# Reworking a Nanobody Against a Phage Head-Tail Connector Protein

The target is the Phage gp6-like head-tail connector protein from *Endozoicomonas montiporae*.

Target sequence: MQFLTLDQIKQQLRIELDNTDEDSYLELIGSAAESAVESYLNRSLYADEVPDDDSTGLVIKNHIQMAMLLIVTDFHENRCDTAEQTERTVPPLAERLLSAHRIINL

Starting nanobody sequence: EVQLQESGGGLVQAGGSLRLSCAASGSSISTDQMGWYRQAPGKQREVVAVIFRNGFILYVDSVKGRFTISRDNAKNTVYLQMNSLKPEDTAVYYCNVNRRGRRSPEEWGKGTLVTVSS

The predicted pose of the binder on its target:
Amino acid sequence: MQFLTLDQIKQQLRIELDNTDEDSYLELIGSAAESAVESYLNRSLYADEVPDDDSTGLVIKNHIQMAMLLIVTDFHENRCDTAEQTERTVPPLAERLLSAHRIINL
Amino acid sequence: EVQLQESGGGLVQAGGSLRLSCAASGSSISTDQMGWYRQAPGKQREVVAVIFRNGFILYVDSVKGRFTISRDNAKNTVYLQMNSLKPEDTAVYYCNVNRRGRRSPEEWGKGTLVTVSS
């Protein structure tokens, strides 16, 4: 994970911070959420500043990080739920947070 | 309640292949999240591959491109095809299922040992 921390994910999911039983799974779905956001935006994300050679990069903001946490929640809750299938990895609320920043390929 | 039974572990040379099977009994797993985990000596158990309820699949980076998780609903079985095996893949491999809308309702298999010799 490049942008999320295990503590942030555990706080989002209401898991005790000293509970390490699921750490490898949480890292996996956290990394998947980061990748899903980059794929949805069609842009690379950066913590501090965009390198000169990346004309479409984006510095991560709080609402983009919130979208990542919503995707993590969807992965985590979906593993325990019989909810109907929809599309993959970007739930509607996360999509609302991201859509203004998306670069669309034709 | 579901019971999980792994098979297919063994000793294999580096570069070889193995296919692990996880047969489920007692209930259908066709709509469940299924996963493979592994634990090497002296390490914590780690996720290897997950197939989600909607069919989405994730792999840990160290196995991506070499391992394939699949599900056969007719046989109520999940597979892990392991190709291009490395000594670092040596571990006890566990199958697990997540069946409920609760944080920890998991069922685990007993594990199967995979040893990759150099």

Every structure and every outcome in this talk was computed, not measured: the verdicts come from predicted interfaces, and nobody has weighed them against real affinities.

## L58I

The first trial took the starting nanobody as the parent sequence and made one change in CDR2, L58I, counting residues straight along the chain. The L58I variant showed reduced predicted binding to the target. In the parent, L58 packed against L28 and A32, on a helical part of the target. I58 kept both and added I29. The contact list therefore doesn't explain the loss. Leucine and isoleucine are equally greasy, so the branched shape may simply have fitted less well. The parent sequence stayed as it was.

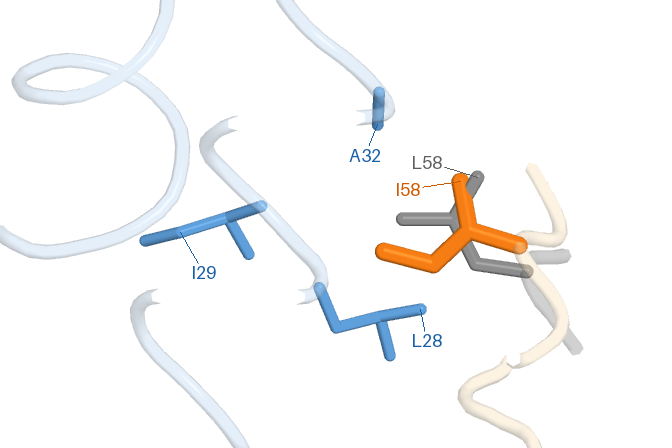
Close-up of L58I beside target residues L28, I29 and A32, with the old side chain in gray, the new one in orange and the target in blue. In every panel, a dashed line is a polar contact in that particular model; some don't hold up in repeat predictions, and the text doesn't count them.

## Q33R

This change sat in CDR1. Per the model, Q33R probably boosted affinity for the target. Q33 had hydrogen-bonded to the target's Y25 and packed on its R79. R33 kept the bond to Y25, packed on that ring as well, and its side chain gained a hydrogen bond to the backbone of H76. The R79 contact went. Arginine is longer than glutamine and has more hydrogen-bonding groups, which probably let it serve two partners at once. Q33R was carried forward into a new parent sequence.

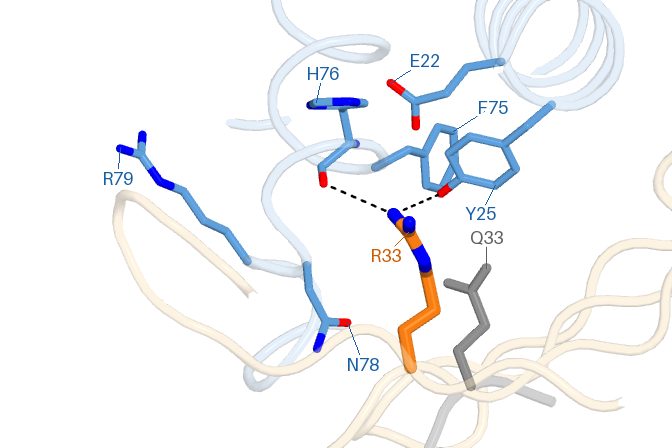
Close-up of Q33R with target residues Y25, H76, N78 and R79 among those drawn.

## F52S

Here a large aromatic in CDR2 became a small polar residue. F52S in the binder, when compared with the parent sequence, produced much looser predicted binding. F52 had packed on the target's F75. With S52, the model no longer settled on a reliable arrangement, so there were no new contacts to read. Serine is too small and too polar to replace the ring's greasy surface, and that is the likely reason. The parent sequence was kept.

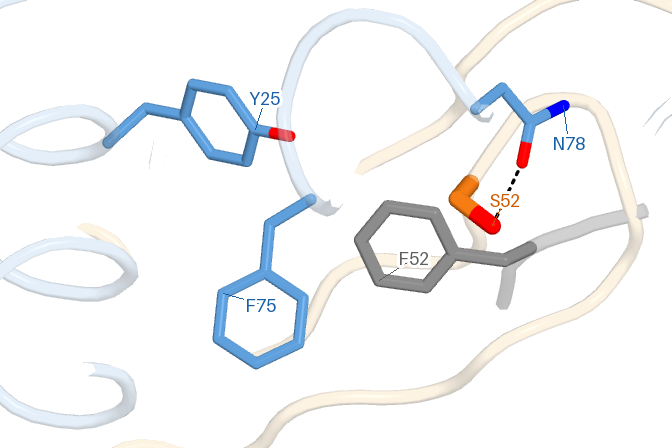
Close-up of F52S with target residues Y25, F75 and N78.

## T31I

T31 is in CDR1. What T31I did, basically, was reduce predicted binding, and by a large margin. That is surprising on the contacts alone, because T31 had only brushed the target's N78. The variant gave no dependable pose, so the contacts can't explain the drop. Isoleucine does swap a small polar side chain for a greasy one, which may suit a spot beside an asparagine poorly. The change was dropped.

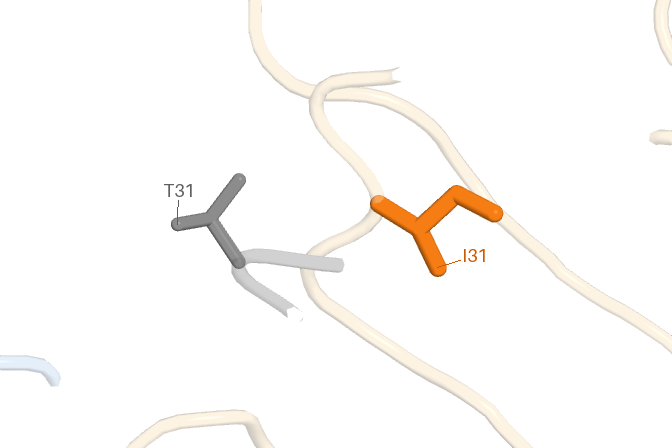
Close-up of T31I, with the variant laid onto the earlier design's pose and no target residue near enough to be drawn.

## R53G + N98Q

Two changes came together, one in CDR2 and one in CDR3. For the R53G + N98Q variant, the predicted strength of binding grew. On paper, R53G cost something: R53 had packed on the target's D81 and formed a salt bridge with it, whereas G53 only grazed C80. N98 had held no steady contact, but Q98 hydrogen-bonded to N78. Nearby, the backbone of R99 also bonded to N78, and the backbone of G101 paired with that of E77. R33 lost its bond to the H76 backbone. The new CDR3 contacts may have outweighed the lost salt bridge, but the pair was never split, so neither change earns the credit alone. Both were carried forward into a new parent sequence.

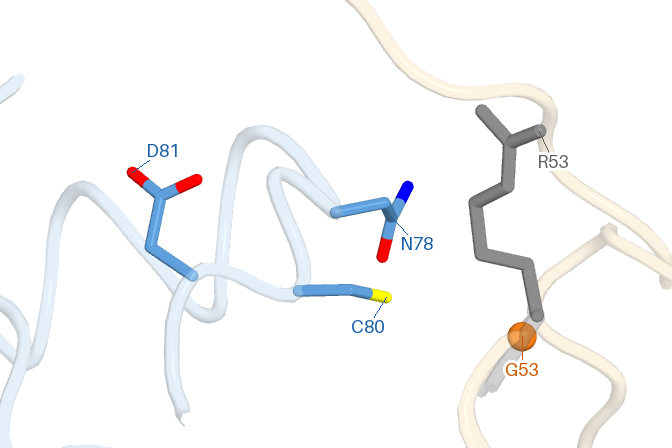
Close-up of R53G with target residues N78, C80 and D81.

## V50T + Y59D

Both of these changes were in CDR2. The V50T + Y59D variant showed reduced predicted binding to the target. Locally, little moved: position 50 still packed on Y25, and position 59 still just touched L28. The hydrogen bonds from Q98 and R99 to N78, however, were gone. Both changes made the surface more polar, and D59 put a charge near a greasy leucine, which may have hurt. The trial can't say which one mattered more. The parent sequence stood.

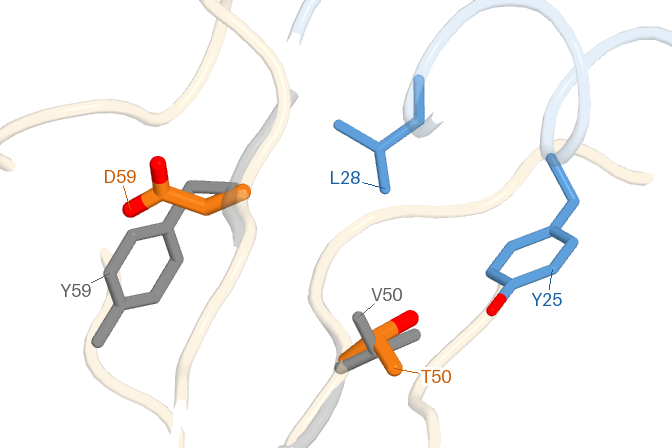
Close-up of V50T and Y59D with target residues Y25 and L28.

## G101V

This one asked what a side chain does at a CDR3 glycine. Per the model, G101V probably lowered affinity for the target. G101 had paired backbone to backbone with the target's E77. V101 had no steady contact, and the hydrogen bonds from Q98 and R99 to N78 disappeared, along with R33's packing there. Valine's added bulk probably kept the loop from lying as close. The glycine stayed.

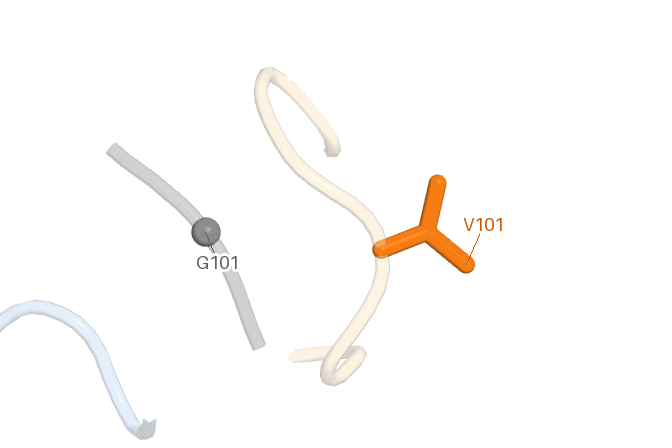
Close-up of G101V, with the old binder laid onto the new pose and no target residue near enough to be drawn.

## F52W + R102N

A bigger aromatic went into CDR2 while CDR3 lost a positive charge. F52W + R102N in the binder, when compared with the parent sequence, produced looser predicted binding. W52 actually touched more of the target: I29, F75, N78 and C80, plus a hydrogen bond to the backbone of F75. N102 kept only a faint touch on E77, where R102 had packed, and G101's backbone pairing with E77 was lost. Perhaps the larger ring disturbed CDR3, but with two changes at once that remains a guess. Neither was kept.

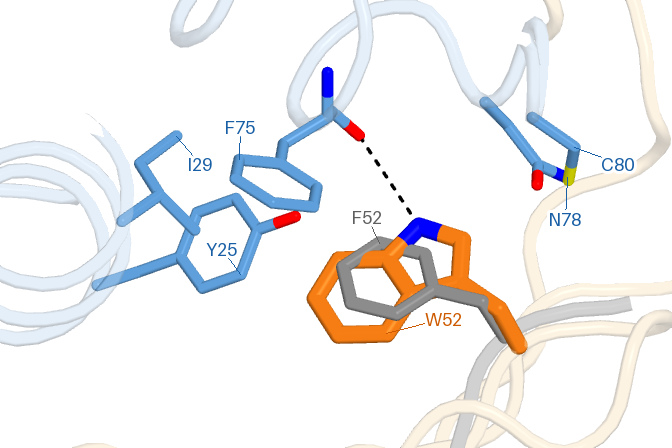
Close-up of F52W with target residues I29, F75, N78 and C80 among those drawn.

## L58M + Y59K

These two were neighbors in CDR2. What L58M + Y59K did, basically, was reduce predicted binding by a large margin. M58 reached more residues than L58 had, adding I29 and F75 to L28 and A32, while K59 still only touched L28. But the whole binder shifted, and contacts from R33 and Q98 to N78 and from N54 to C80 were lost. A lysine's charge beside a leucine is a poor match and may have contributed. The two effects can't be separated. The parent sequence was kept.

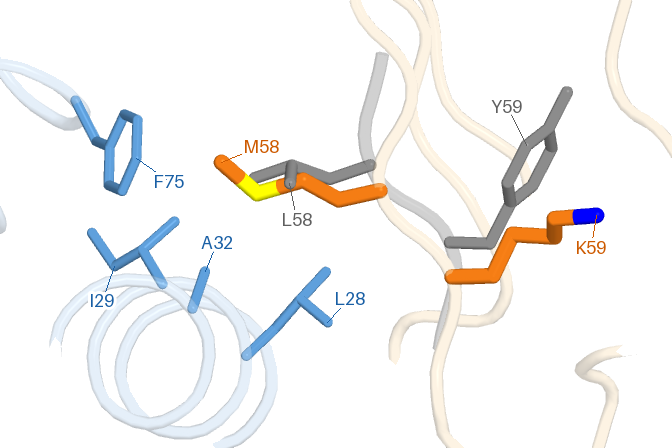
Close-up of L58M and Y59K with target residues L28, I29, A32 and F75.

## R100Y

This change was in CDR3. For the R100Y variant, the predicted strength of binding shrank. R100 had packed on the target's R79; Y100 packed on N78 instead. The neighboring R102 also lost its packing on E77. So one contact was exchanged for another and a second was lost, which may be why the trade didn't pay. R100 stayed.

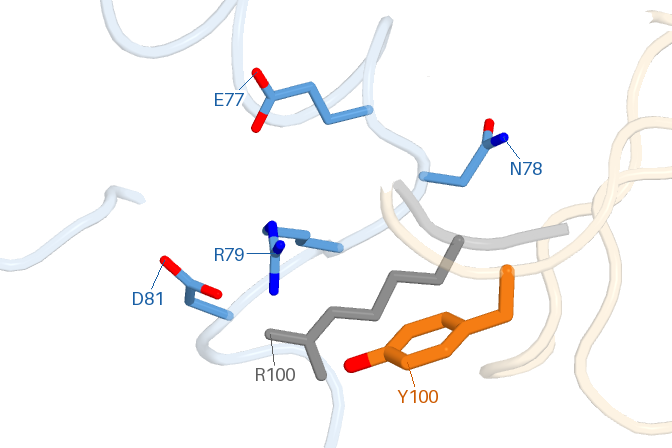
Close-up of R100Y with target residues E77, N78, R79 and D81.

## R102Y

Two positions along, the same kind of swap was tried. The R102Y variant showed essentially unchanged predicted binding to the target. R102 had packed on E77 while sitting near R14, another positive charge. Y102 kept the E77 packing and removed that clash of charges, though R100 now came close to R79, also like charged. One repulsion may have replaced another. With no gain, the parent sequence was left alone.

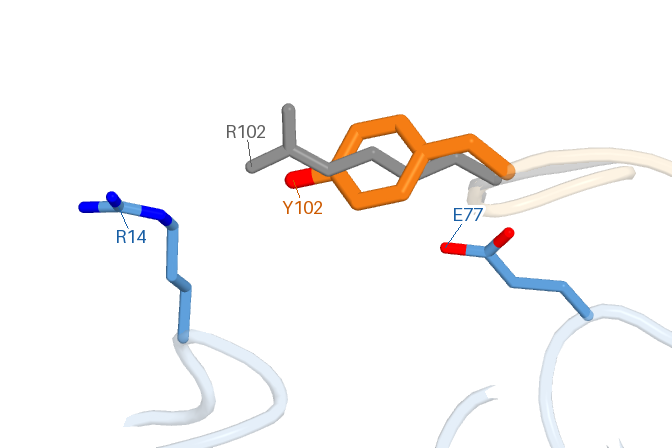
Close-up of R102Y with target residues R14 and E77.

## R99Y + R102F

Both changes put aromatics in place of CDR3 arginines. Per the model, R99Y + R102F probably lowered affinity for the target. The backbone of R99 had hydrogen-bonded to N78; Y99 merely grazed it. F102 found no steady contact, and Q98 lost its bond to N78. Two charged, flexible side chains had become bulky rings, which may have moved the loop, though the pair doesn't show which was to blame. Neither was carried forward.

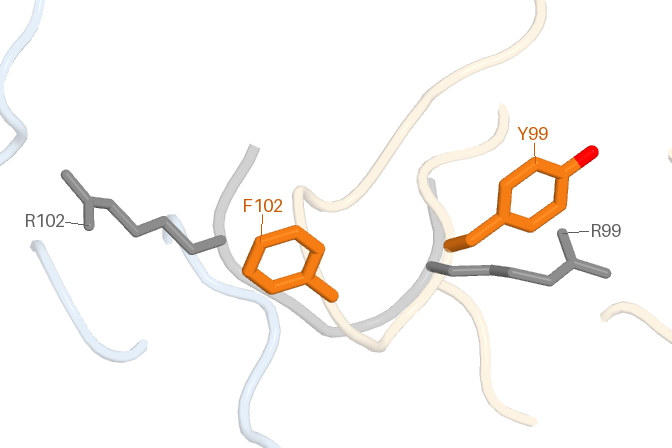
Close-up of R99Y and R102F, with the old binder laid onto the new pose and no target residue near enough to be drawn.

## F52L

Back in CDR2, this change kept position 52 greasy but removed its ring. F52L in the binder, when compared with the parent sequence, produced much looser predicted binding. L52 still packed on F75, and R102 even gained a salt bridge with E77. Against that, R33, Q98 and R99 all lost their contacts with N78. Leucine offers no flat aromatic face to F75, which may be what was missed. F52 stayed.

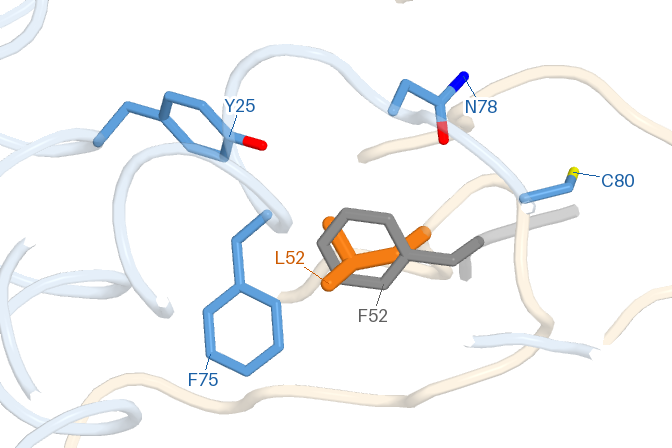
Close-up of F52L with target residues Y25, F75, N78 and C80.

## N54Y + R102N

Here CDR2 gained a ring and CDR3 lost a charge. What N54Y + R102N did, basically, was reduce predicted binding by a large margin. N54 had packed on C80; Y54 only skimmed F75, R79 and E84. N102 made no steady contact, and G101's backbone pairing with E77 was lost. Tyrosine is much bulkier than asparagine and may not have fitted, but R102N could have contributed too. The parent sequence remained.

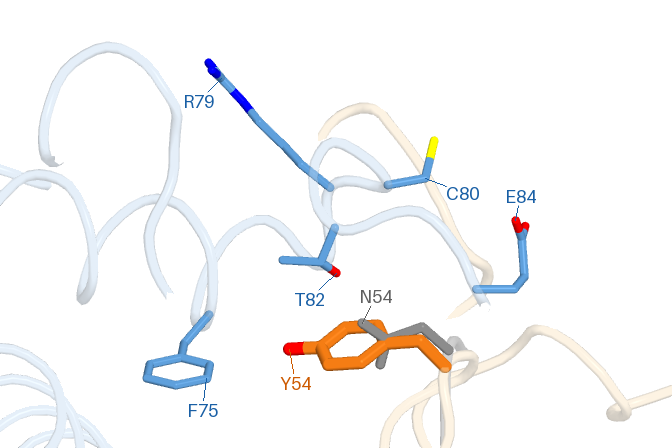
Close-up of N54Y with target residues F75, R79, C80, T82 and E84.

## F52G + L58A

Two greasy CDR2 side chains were cut down together. For the F52G + L58A variant, the predicted strength of binding shrank drastically. F52 had packed on F75, and L58 on L28 and A32. Afterwards the model offered no trustworthy pose. Losing that much greasy surface at once is a plausible reason, though the trial can't divide the blame. Both residues were retained.

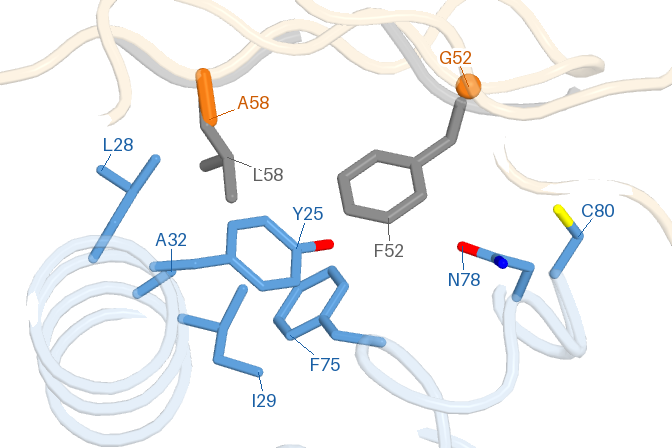
Close-up of F52G and L58A, with the variant laid onto the earlier design's pose beside target residues including L28, A32 and F75.

## N54D

This swap was nearly the same size but added a negative charge. The N54D variant showed reduced predicted binding to the target. That came despite D54 gaining salt bridges with R79 and R88, where N54 had packed on C80. Meanwhile R33, Q98 and R99 lost their contacts with N78. Perhaps the attraction to those arginines drew the binder away from its CDR3 contacts. N54 stayed.

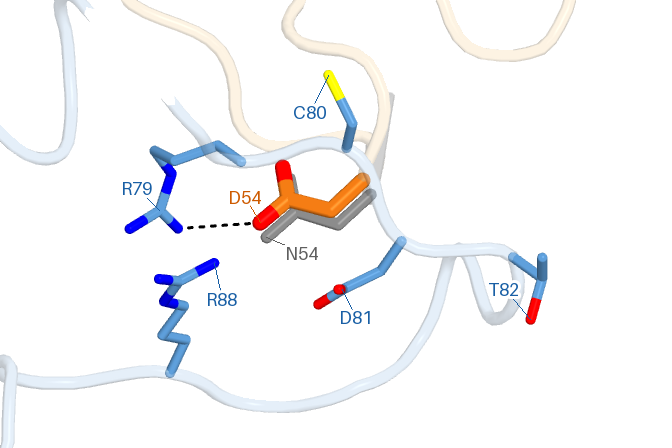
Close-up of N54D with target residues R79, C80, D81, T82 and R88.

## R99F

This trial changed R99 on its own. Per the model, R99F probably lowered affinity for the target. The backbone bond from R99 to N78 was lost, and F99 just brushed that residue. Q98 switched from a side-chain bond with N78 to a backbone one. A greasy ring suits polar N78 poorly, which may be part of it. The arginine was kept.

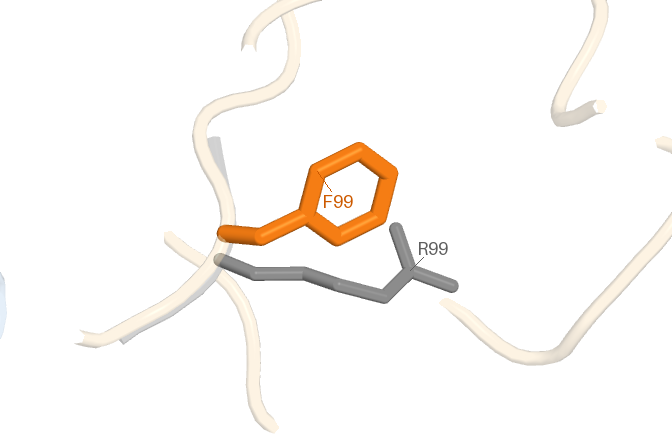
Close-up of R99F, with no target residue near enough to be drawn.

## F52I + R100L

One change was in CDR2 and the other in CDR3. F52I + R100L in the binder, when compared with the parent sequence, produced much looser predicted binding. I52 packed on F75, N78 and C80, more partners than F52 had. L100 moved from R79 to N78, while Q98 lost its bond to N78 and N54 its packing on C80. The missing ring at 52 may have mattered, but the pair leaves that open. The parent sequence stood.

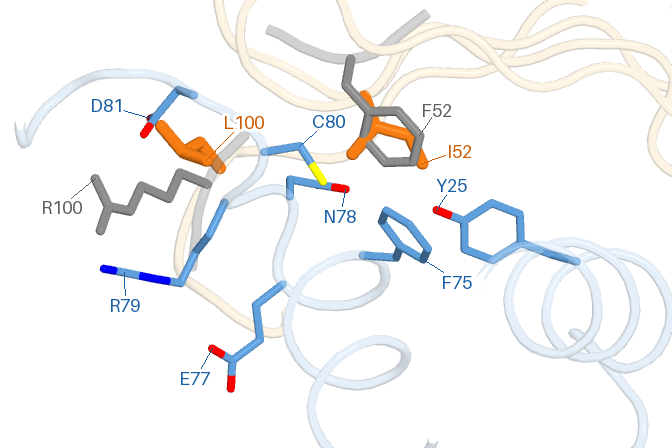
Close-up of F52I and R100L with target residues F75, N78, R79 and C80 among those drawn.

## The design that came through

The best design carried Q33R, R53G and N98Q, and was predicted to bind far better than the starting nanobody.

Final nanobody sequence: EVQLQESGGGLVQAGGSLRLSCAASGSSISTDRMGWYRQAPGKQREVVAVIFGNGFILYVDSVKGRFTISRDNAKNTVYLQMNSLKPEDTAVYYCNVQRRGRRSPEEWGKGTLVTVSS

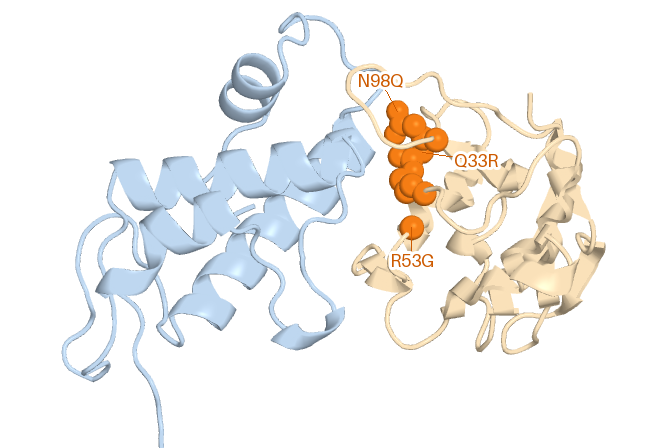
The whole final complex, with the target in pale blue, the binder in pale orange, and the side chains that differ from the start as orange spheres.

## What this target wants from a binder

The predictions favor a greasy CDR2 patch against the target's helices. Position 52 wants phenylalanine facing F75: serine and leucine each did far worse alone, and glycine, isoleucine and tryptophan failed in pairs. Position 58 wants leucine against L28 and A32. Isoleucine did worse alone, while methionine and alanine did much worse alongside other changes. Asparagine suits position 54 beside C80; aspartate lost ground even with new salt bridges.

In CDR1, position 33 favors a long side chain that can hydrogen-bond, and arginine did better than glutamine at Y25. Threonine is the better choice at 31, for reasons the contacts don't show.

CDR3 should reach N78 and E77. Glutamine at 98 looks useful, though it arrived with R53G. Keep arginine at 99 and 100, and glycine at 101, where valine cost the backbone pairing. Position 102 is more forgiving, since tyrosine matched arginine there.

Above all, avoid judging a change by its local contacts alone. Several variants touched more of the target at the changed position and were still predicted to bind less well, often as contacts with N78 fell away.